The target was a eukaryotic peptidyl-prolyl cis-trans isomerase, or one domain of it: MFGPTATASHVLVKDRARAEALKAEIEADVAGGAPLRAKFARVAEQHSTCPSAKKGGELGAFKPGQMVKEFDAVVFSGEIGAVLGPVDTQFGSHLILVTDREEAKK

The starting binder was a nanobody of 123 residues: QVQLQESGGGLVQAGGSLRLSCAASGRTFSINTMGWFRQAPGKEREFVTAISRSGRTTNYADSVKGRFTISRDNAKNTAYLQMNSLKPEDTAVYYCAGTEPKNKDDFVGKGYWGQGTQVTVSS

In silico complex, binder last:
């Protein structure tokens, strides 16, 4: 493993308004004491259009350049443990949760 | 560099079946997840189903679960949508979609779209 890597989950829904509503729901539940990763995963299972919905939106580990530019920028600079986005793509709008980020190792 | 072309749409009575095909051409090795979206008149385009490159992972919209089955034949670079027990609310233009990178199953990379095929379900 020589380059930087990130581990993230996402939720893809049809538009930004839907994504913002889900973000607000997650953040409200977390403020009320819900575990963030569990709530995010449940929202992904219930609402995400991607195959990863069945595993709580998990994308696993990946390197810069494997995703579209908008998604990569959020994943490699965003706050770990926060609901990031919405990020708009041609497929809809994404919420993103970065769970781990590793620096390049020489 | 990837082109997607749908076929198999048409008019069918409620309760009937149709099978859609989506043939990919060009640099098809860069396509990983393939799927179907649909758009009814006056509505936003909505997700129908997706299948991973290996075929092991599928996802379905709740409205089609149990009635529609996605499959793919990687030797032919083609995805299929078997639609059974069709209802008038399934009437839409059906669009094939594909995405990269090849080592991720989700719609998170560069996307490709077909031109669409009309499905009309009469009552």
């Amino acid at each position: 493993m020589f380059g930087p890597t990130a581990t993230a989950s996402h939720v893809l829904v049809k538009d930004r308004a839907r994504a913002e509503a889900l973000k607000a729901e997650i953040e409200a539940d977390v403020a009320g004491g819900a575990p963030l990763r569990a709530k995010f995963a449940r929202v992904a299972e219930q609402h995400s259009t991607c195959p990863s919905a069945k595993k709580g939106g998990e994308l696993g580990a990946f390197k810069p350049g494997q995703m579209v530019k908008e998604f990569d920028a959020v994943v490699f600079s965003g706050e770990i443990g926060a609901v990031l986005g919405p990020v708009d793509t041609q497929f809809g709008s994404h919420l993103i949760l970065v769970t781990d980020r590793e620096e390049a190792k020489k | 560099q990837v082109q997607l072309q749908e076929s198999g749409g048409g008019l069918v009575q409620a309760g009937g079946s149709l099978r859609l095909s989506c043939a990919a051409s060009g640099r098809t090795f860069s396509i990983n997840t393939m799927g179907w979206f649909r758009q009814a008149p006056g509505k936003e385009r909505e997700f129908v189903t997706a299948i991973s490159r290996s075929g092991r992972t599928t996802n379905y919209a709740d409205s089609v679960k149990g009635r529609f089955t996605i499959s793919r034949d990687n030797a032919k670079n083609t995805a299929y949508l078997q639609m059974n027990s069709l209802k008038p609310e399934d009437t839409a233009v059906y669009y094939c979609a594909g995405t990269e990178p090849k080592n991720k199953d989700d719609f998170v990379g560069k996307g490709y779209w077909g031109q669409g095929t009309q499905v009309t379900v009469s009552s």

The site on the target combined the nonpolar side chains of Leu12, Leu59, Met67, Phe71 and Phe91 with the polar His10 and Gln90 and the stretch from Thr49 to Lys54. The nanobody met it with its CDR3 and CDR2 loops and several framework residues. Numbering is sequential along each chain and follows no antibody scheme. All the structures and binding effects described here were computed, and none was measured.

The first candidate changed binder threonine 99 to valine, at a CDR3 position that only grazed target Phe91. With valine in place, predicted binding fell sharply, and the starting design remained the baseline. No reliable bound arrangement emerged, so contacts could not explain the loss. Since valine is nearly the same size, the threonine hydroxyl may have helped to shape the loop.

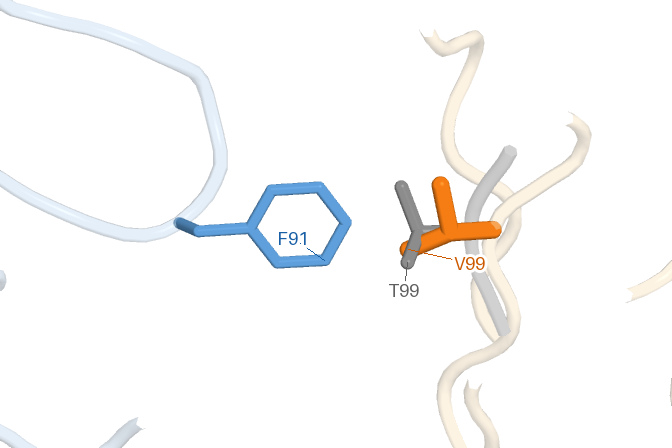
Threonine 99 to valine, overlaid on the earlier pose near target Phe91, with the old side chain gray, the new one orange and the target blue. Throughout, dashed lines are the polar contacts of just the one model drawn; a bond that most other predictions lack is treated as absent in the text.

Further along CDR3, phenylalanine 107, which rested against target Cys50 and Phe91, was mutated to histidine. So edited, the nanobody was predicted to bind far less strongly, and the mutation was dropped. The candidate could not be placed on the target with confidence. A smaller, more polar ring was probably a poor partner for these nonpolar neighbours.

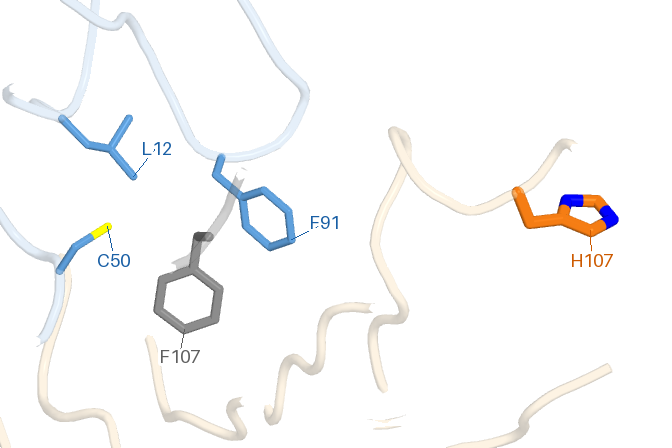
Phenylalanine 107 to histidine, overlaid on the earlier pose with target Leu12, Cys50 and Phe91.

Another candidate changed glycine 111 to proline, where CDR3 just brushed target Gln90 and Phe91. Computed affinity turned out higher, and this became the baseline. Proline lay against both residues, while elsewhere binder Thr33 and Ser52 gained contact with target Pro51, and binder Asn59 with target Thr49. The ring plausibly filled spare room and stiffened the loop in a shape that suited the site.

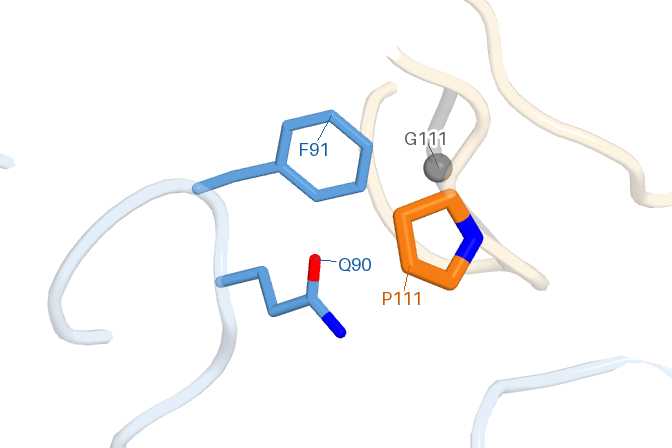
Glycine 111 to proline, beside target Gln90 and Phe91.

Binder lysine 104 was then mutated to asparagine. This CDR3 lysine had hydrogen-bonded to the backbone of target Leu59 and Ala61 and lain along Leu59, Phe62 and Met67. With asparagine in place, modelled binding fell, and lysine was kept. Only the bond to Leu59 survived at this position, probably because asparagine lacks lysine's reach and long hydrocarbon stem. Contacts also shifted elsewhere: among other changes, binder Asp105 met target Pro51, and binder Phe107 parted from target Leu12.

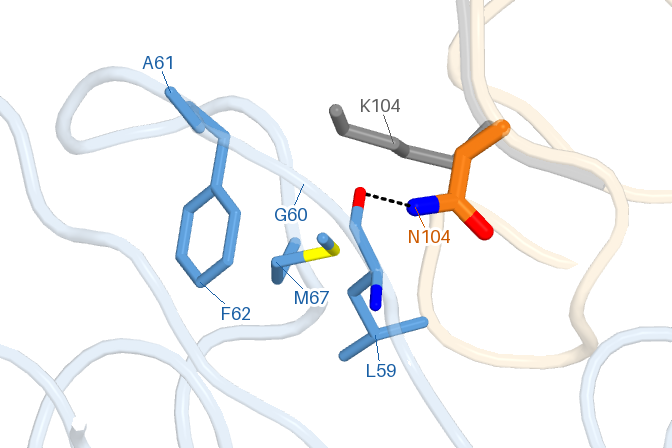
Lysine 104 to asparagine, with target Leu59, Ala61, Phe62 and Met67.

The next mutation was binder phenylalanine 107 to isoleucine. In the baseline, the ring touched target Leu12 as well as Cys50 and Phe91. The edited nanobody was expected to bind much less strongly and was set aside. Its bound position was uncertain, but the result suggested that a branched aliphatic group could not replace the flat ring, however hydrophobic it was.

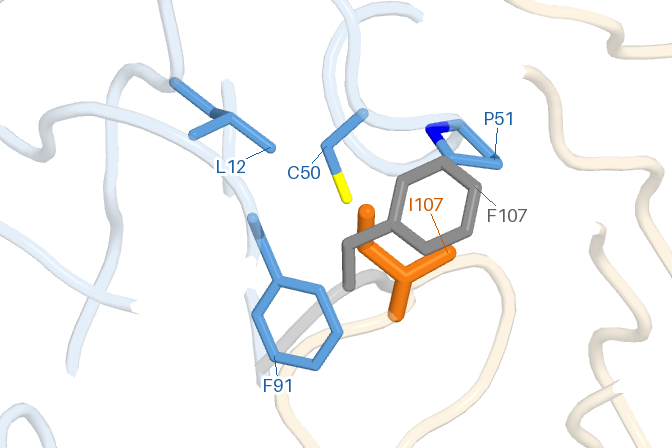
Phenylalanine 107 to isoleucine, with target Leu12, Cys50, Pro51 and Phe91.

In CDR2, asparagine 59 was mutated to threonine. The asparagine had leaned on target Thr49 and hydrogen-bonded to the backbone of Cys50. Predicted affinity came out higher, and Thr59 joined Pro111 in the baseline. Threonine kept the contact with target Thr49 and bonded to that residue's backbone instead. The shorter, less flexible side chain may have supplied both interactions at a smaller cost in ordering.

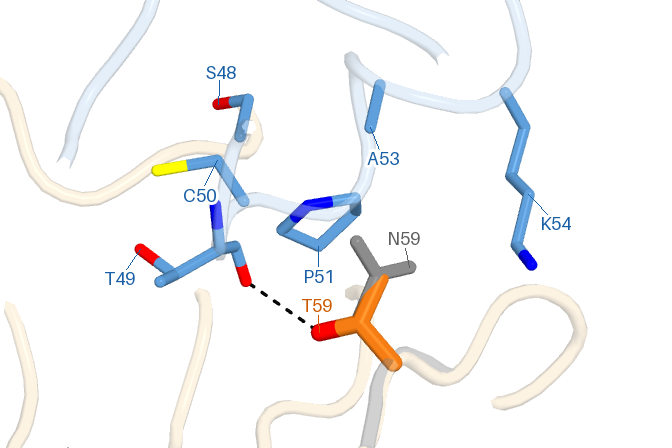
Asparagine 59 to threonine, near target Thr49, Cys50, Pro51 and their neighbours.

Binder lysine 104 to asparagine was tried on this new baseline, where the lysine still bonded to the backbone of target Leu59 and Ala61 and touched Phe62 and Met67. With the mutation in place, computed binding declined, and lysine again stayed. Asparagine only skimmed target Leu59 and Met67. A contact gained between binder Asp105 and target Pro51 apparently did not make up for the lost reach.

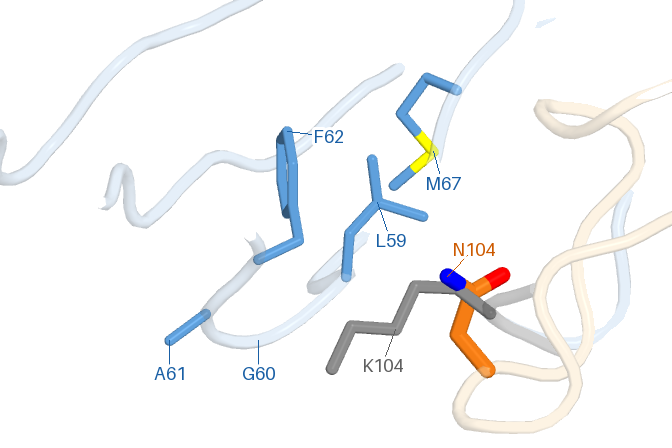
Lysine 104 to asparagine, beside target Leu59 to Phe62 and Met67.

Binder phenylalanine 107 to isoleucine also recurred, with the baseline ring still seated among target Leu12, Cys50 and Phe91. This candidate was predicted to bind far more weakly and was not kept. Once more it had no dependable placement, which suggested that the change in CDR2 had not eased the reliance on the ring.

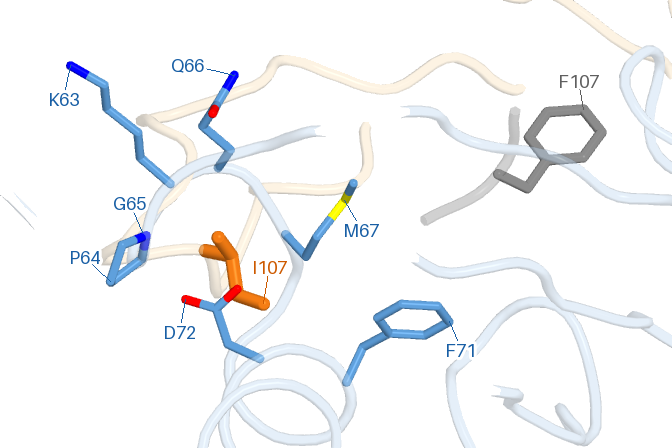
Phenylalanine 107 to isoleucine, overlaid on the earlier pose, with target Lys63 to Met67, Phe71 and Asp72.

The adjacent CDR3 residue, aspartate 106, was mutated to threonine. Aspartate had hydrogen-bonded to target His10 and to both the side chain and backbone of target Ser52, while also touching Cys50 and Leu59. Modelled affinity turned out lower, and the baseline stood. Threonine kept the contacts with Cys50 and Leu59 but none of the hydrogen bonds, and binder Ser52 lost touch with target Pro51. A lone hydroxyl probably could not span the partners that the carboxylate had linked.

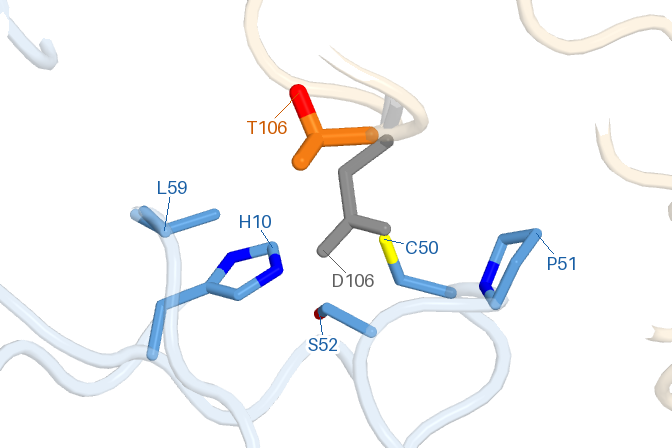
Aspartate 106 to threonine, with target His10, Cys50, Pro51, Ser52 and Leu59.

Valine 108 to isoleucine enlarged a CDR3 side chain that nestled among target His10, Leu59, Met67 and Phe71, at a residue whose backbone bonded to that of target Val68. With isoleucine in place, predicted binding stayed about level, and valine was retained. Isoleucine preserved all these interactions except the contact with His10. The pocket seemed to accept an extra carbon without rewarding it.

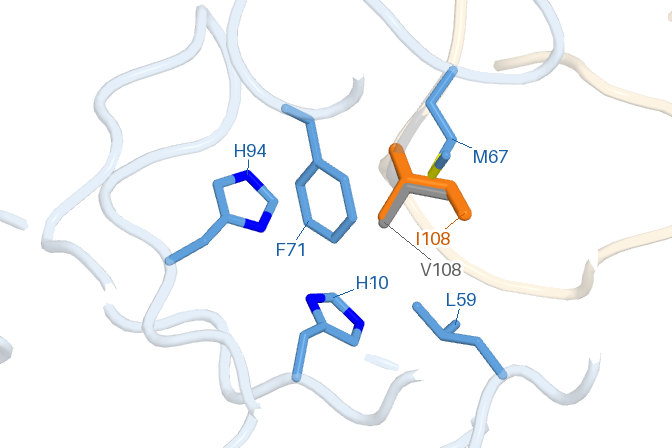
Valine 108 to isoleucine, among target His10, Leu59, Met67, Phe71 and His94.

Threonine 57 to asparagine altered a CDR2 residue that sat against target Pro51 and Lys54. So edited, the nanobody was expected to bind about as strongly, and the baseline did not change. Asparagine touched the same residues, so either small polar side chain appeared adequate here.

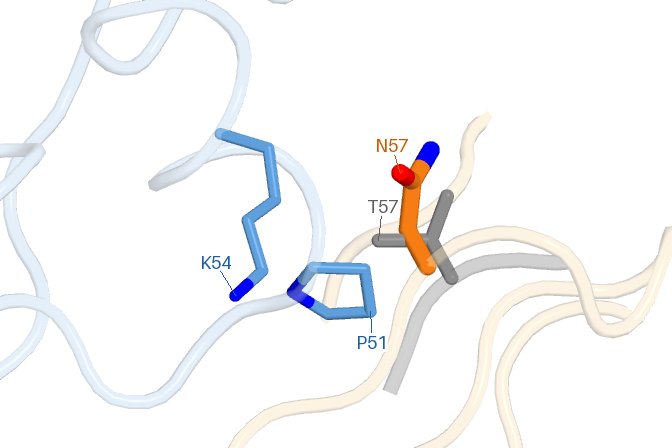
Threonine 57 to asparagine, beside target Pro51 and Lys54.

In CDR1, threonine 33, which touched target Pro51, was mutated to valine. Computed affinity proved higher, and Val33 was carried into the baseline. The contact partner was unchanged, so the gain was not explained by any new interaction. Exchanging a hydroxyl for a methyl group probably offered the nonpolar proline ring a better-matched surface of similar shape.

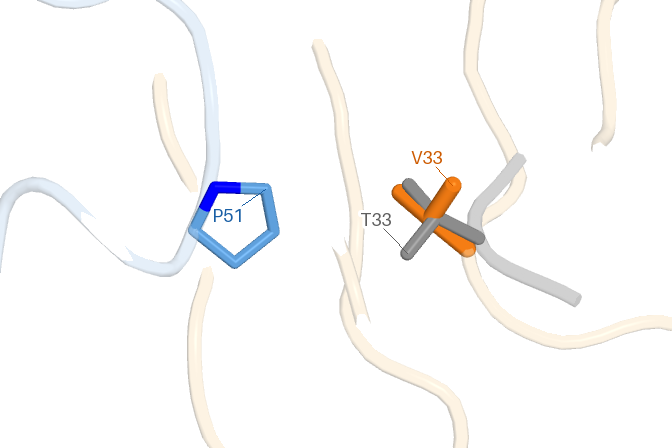
Threonine 33 to valine, next to target Pro51.

Another candidate changed binder phenylalanine 107 to leucine, replacing the ring that met target Leu12, Cys50 and Phe91. With leucine in place, modelled binding dropped steeply, and phenylalanine stayed. Leucine reached the same target residues, so the contacts alone did not account for the loss. The broad, rigid face of phenylalanine may have filled the space more completely or supported the loop better.

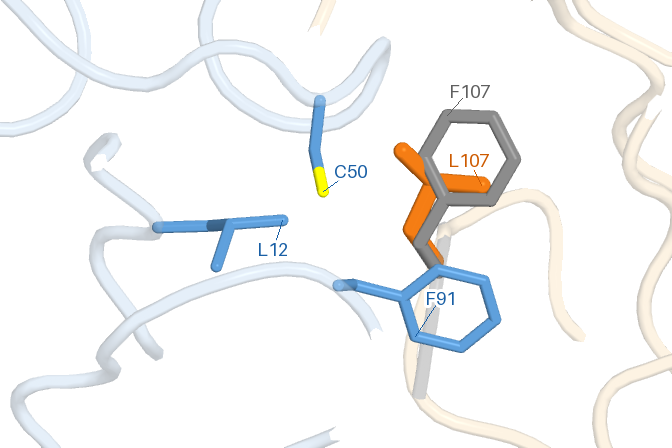
Phenylalanine 107 to leucine, with target Leu12, Cys50 and Phe91.

Arginine 56 to glycine removed a CDR2 side chain that had no lasting contact with the target. The resulting nanobody was predicted to bind roughly as strongly, and the mutation was not adopted. Glycine likewise made no persistent contact, consistent with a position outside the working interface.

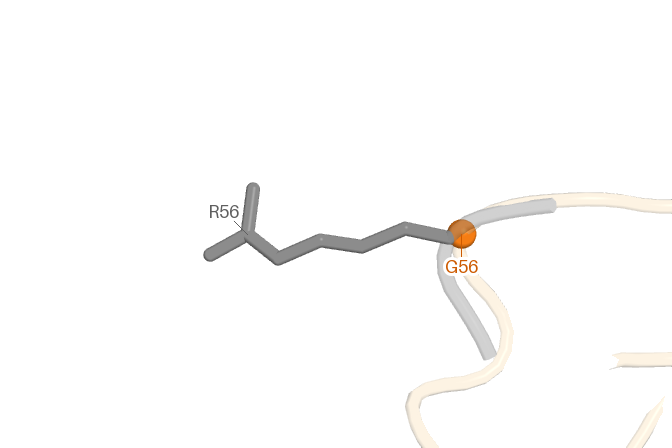
Arginine 56 to glycine, with no target residue near enough to be drawn.

Binder proline 111, lying against target Gln90 and Phe91, was next mutated to tyrosine. Predicted affinity turned out much lower, and proline was kept. Yet tyrosine held both contacts, reached target Val68 and added a hydrogen bond to Gln90, so the contacts gave no explanation. The advantage of proline over both glycine and tyrosine suggested that restraint of the backbone mattered more than added surface.

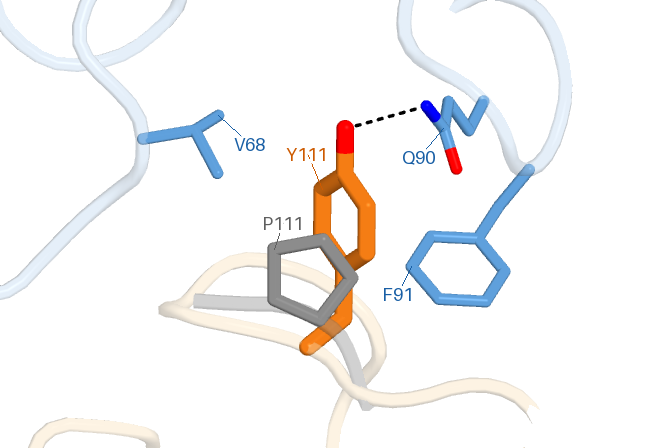
Proline 111 to tyrosine, with target Val68, Gln90 and Phe91.

Binder phenylalanine 107 to tyrosine added a hydroxyl to the ring lodged among target Leu12, Cys50 and Phe91. With tyrosine in place, computed binding fell a long way, and the baseline held. The new ring touched Cys50 and Phe91 but no longer Leu12, while binder Thr58 gained a backbone hydrogen bond to target Lys54. The hydroxyl probably found neither room nor a partner on this nonpolar patch.

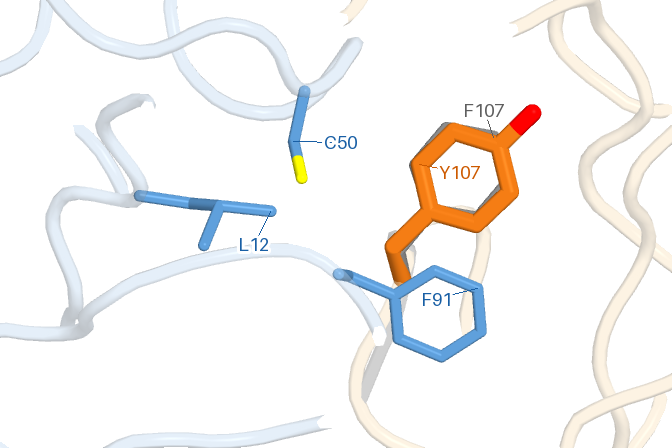
Phenylalanine 107 to tyrosine, with target Leu12, Cys50 and Phe91.

The best design overall carried threonine 33 to valine, asparagine 59 to threonine and glycine 111 to proline. It was predicted to bind far better than the starting nanobody, and its interface was modelled with confidence.

Its sequence was: QVQLQESGGGLVQAGGSLRLSCAASGRTFSINVMGWFRQAPGKEREFVTAISRSGRTTTYADSVKGRFTISRDNAKNTAYLQMNSLKPEDTAVYYCAGTEPKNKDDFVGKPYWGQGTQVTVSS

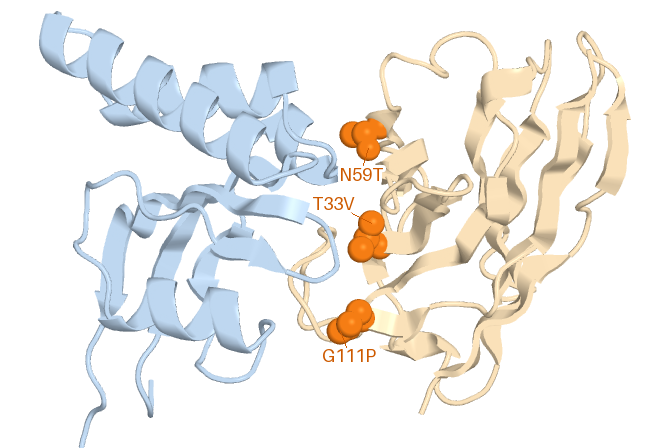
The whole final complex, with the target pale blue, the binder pale orange and the side chains that differ from the start as orange spheres.

For this target, the predictions favoured an interface carried by CDR3. They called for a long lysine at binder position 104 to reach the target backbone at Leu59 and Ala61, aspartate at 106 to bond with target His10 and Ser52, and an unsubstituted phenyl ring at 107 against target Leu12, Cys50 and Phe91. Either valine or isoleucine suited 108, beside target Met67 and Phe71. Near target Phe91, threonine was preferred at 99 and a rigid proline at 111. In the other loops, small branched side chains did well: nonpolar valine at 33 against target Pro51, and hydrogen-bonding threonine at 59 against target Thr49. Binder positions 56 and 57 tolerated the mutations tried.

The predictions weighed against shortening binder Lys104 or removing the carboxylate of Asp106. They weighed most heavily against valine at 99, a bulky tyrosine at 111 and every replacement tried for Phe107, even where the new side chain appeared to keep or add contacts.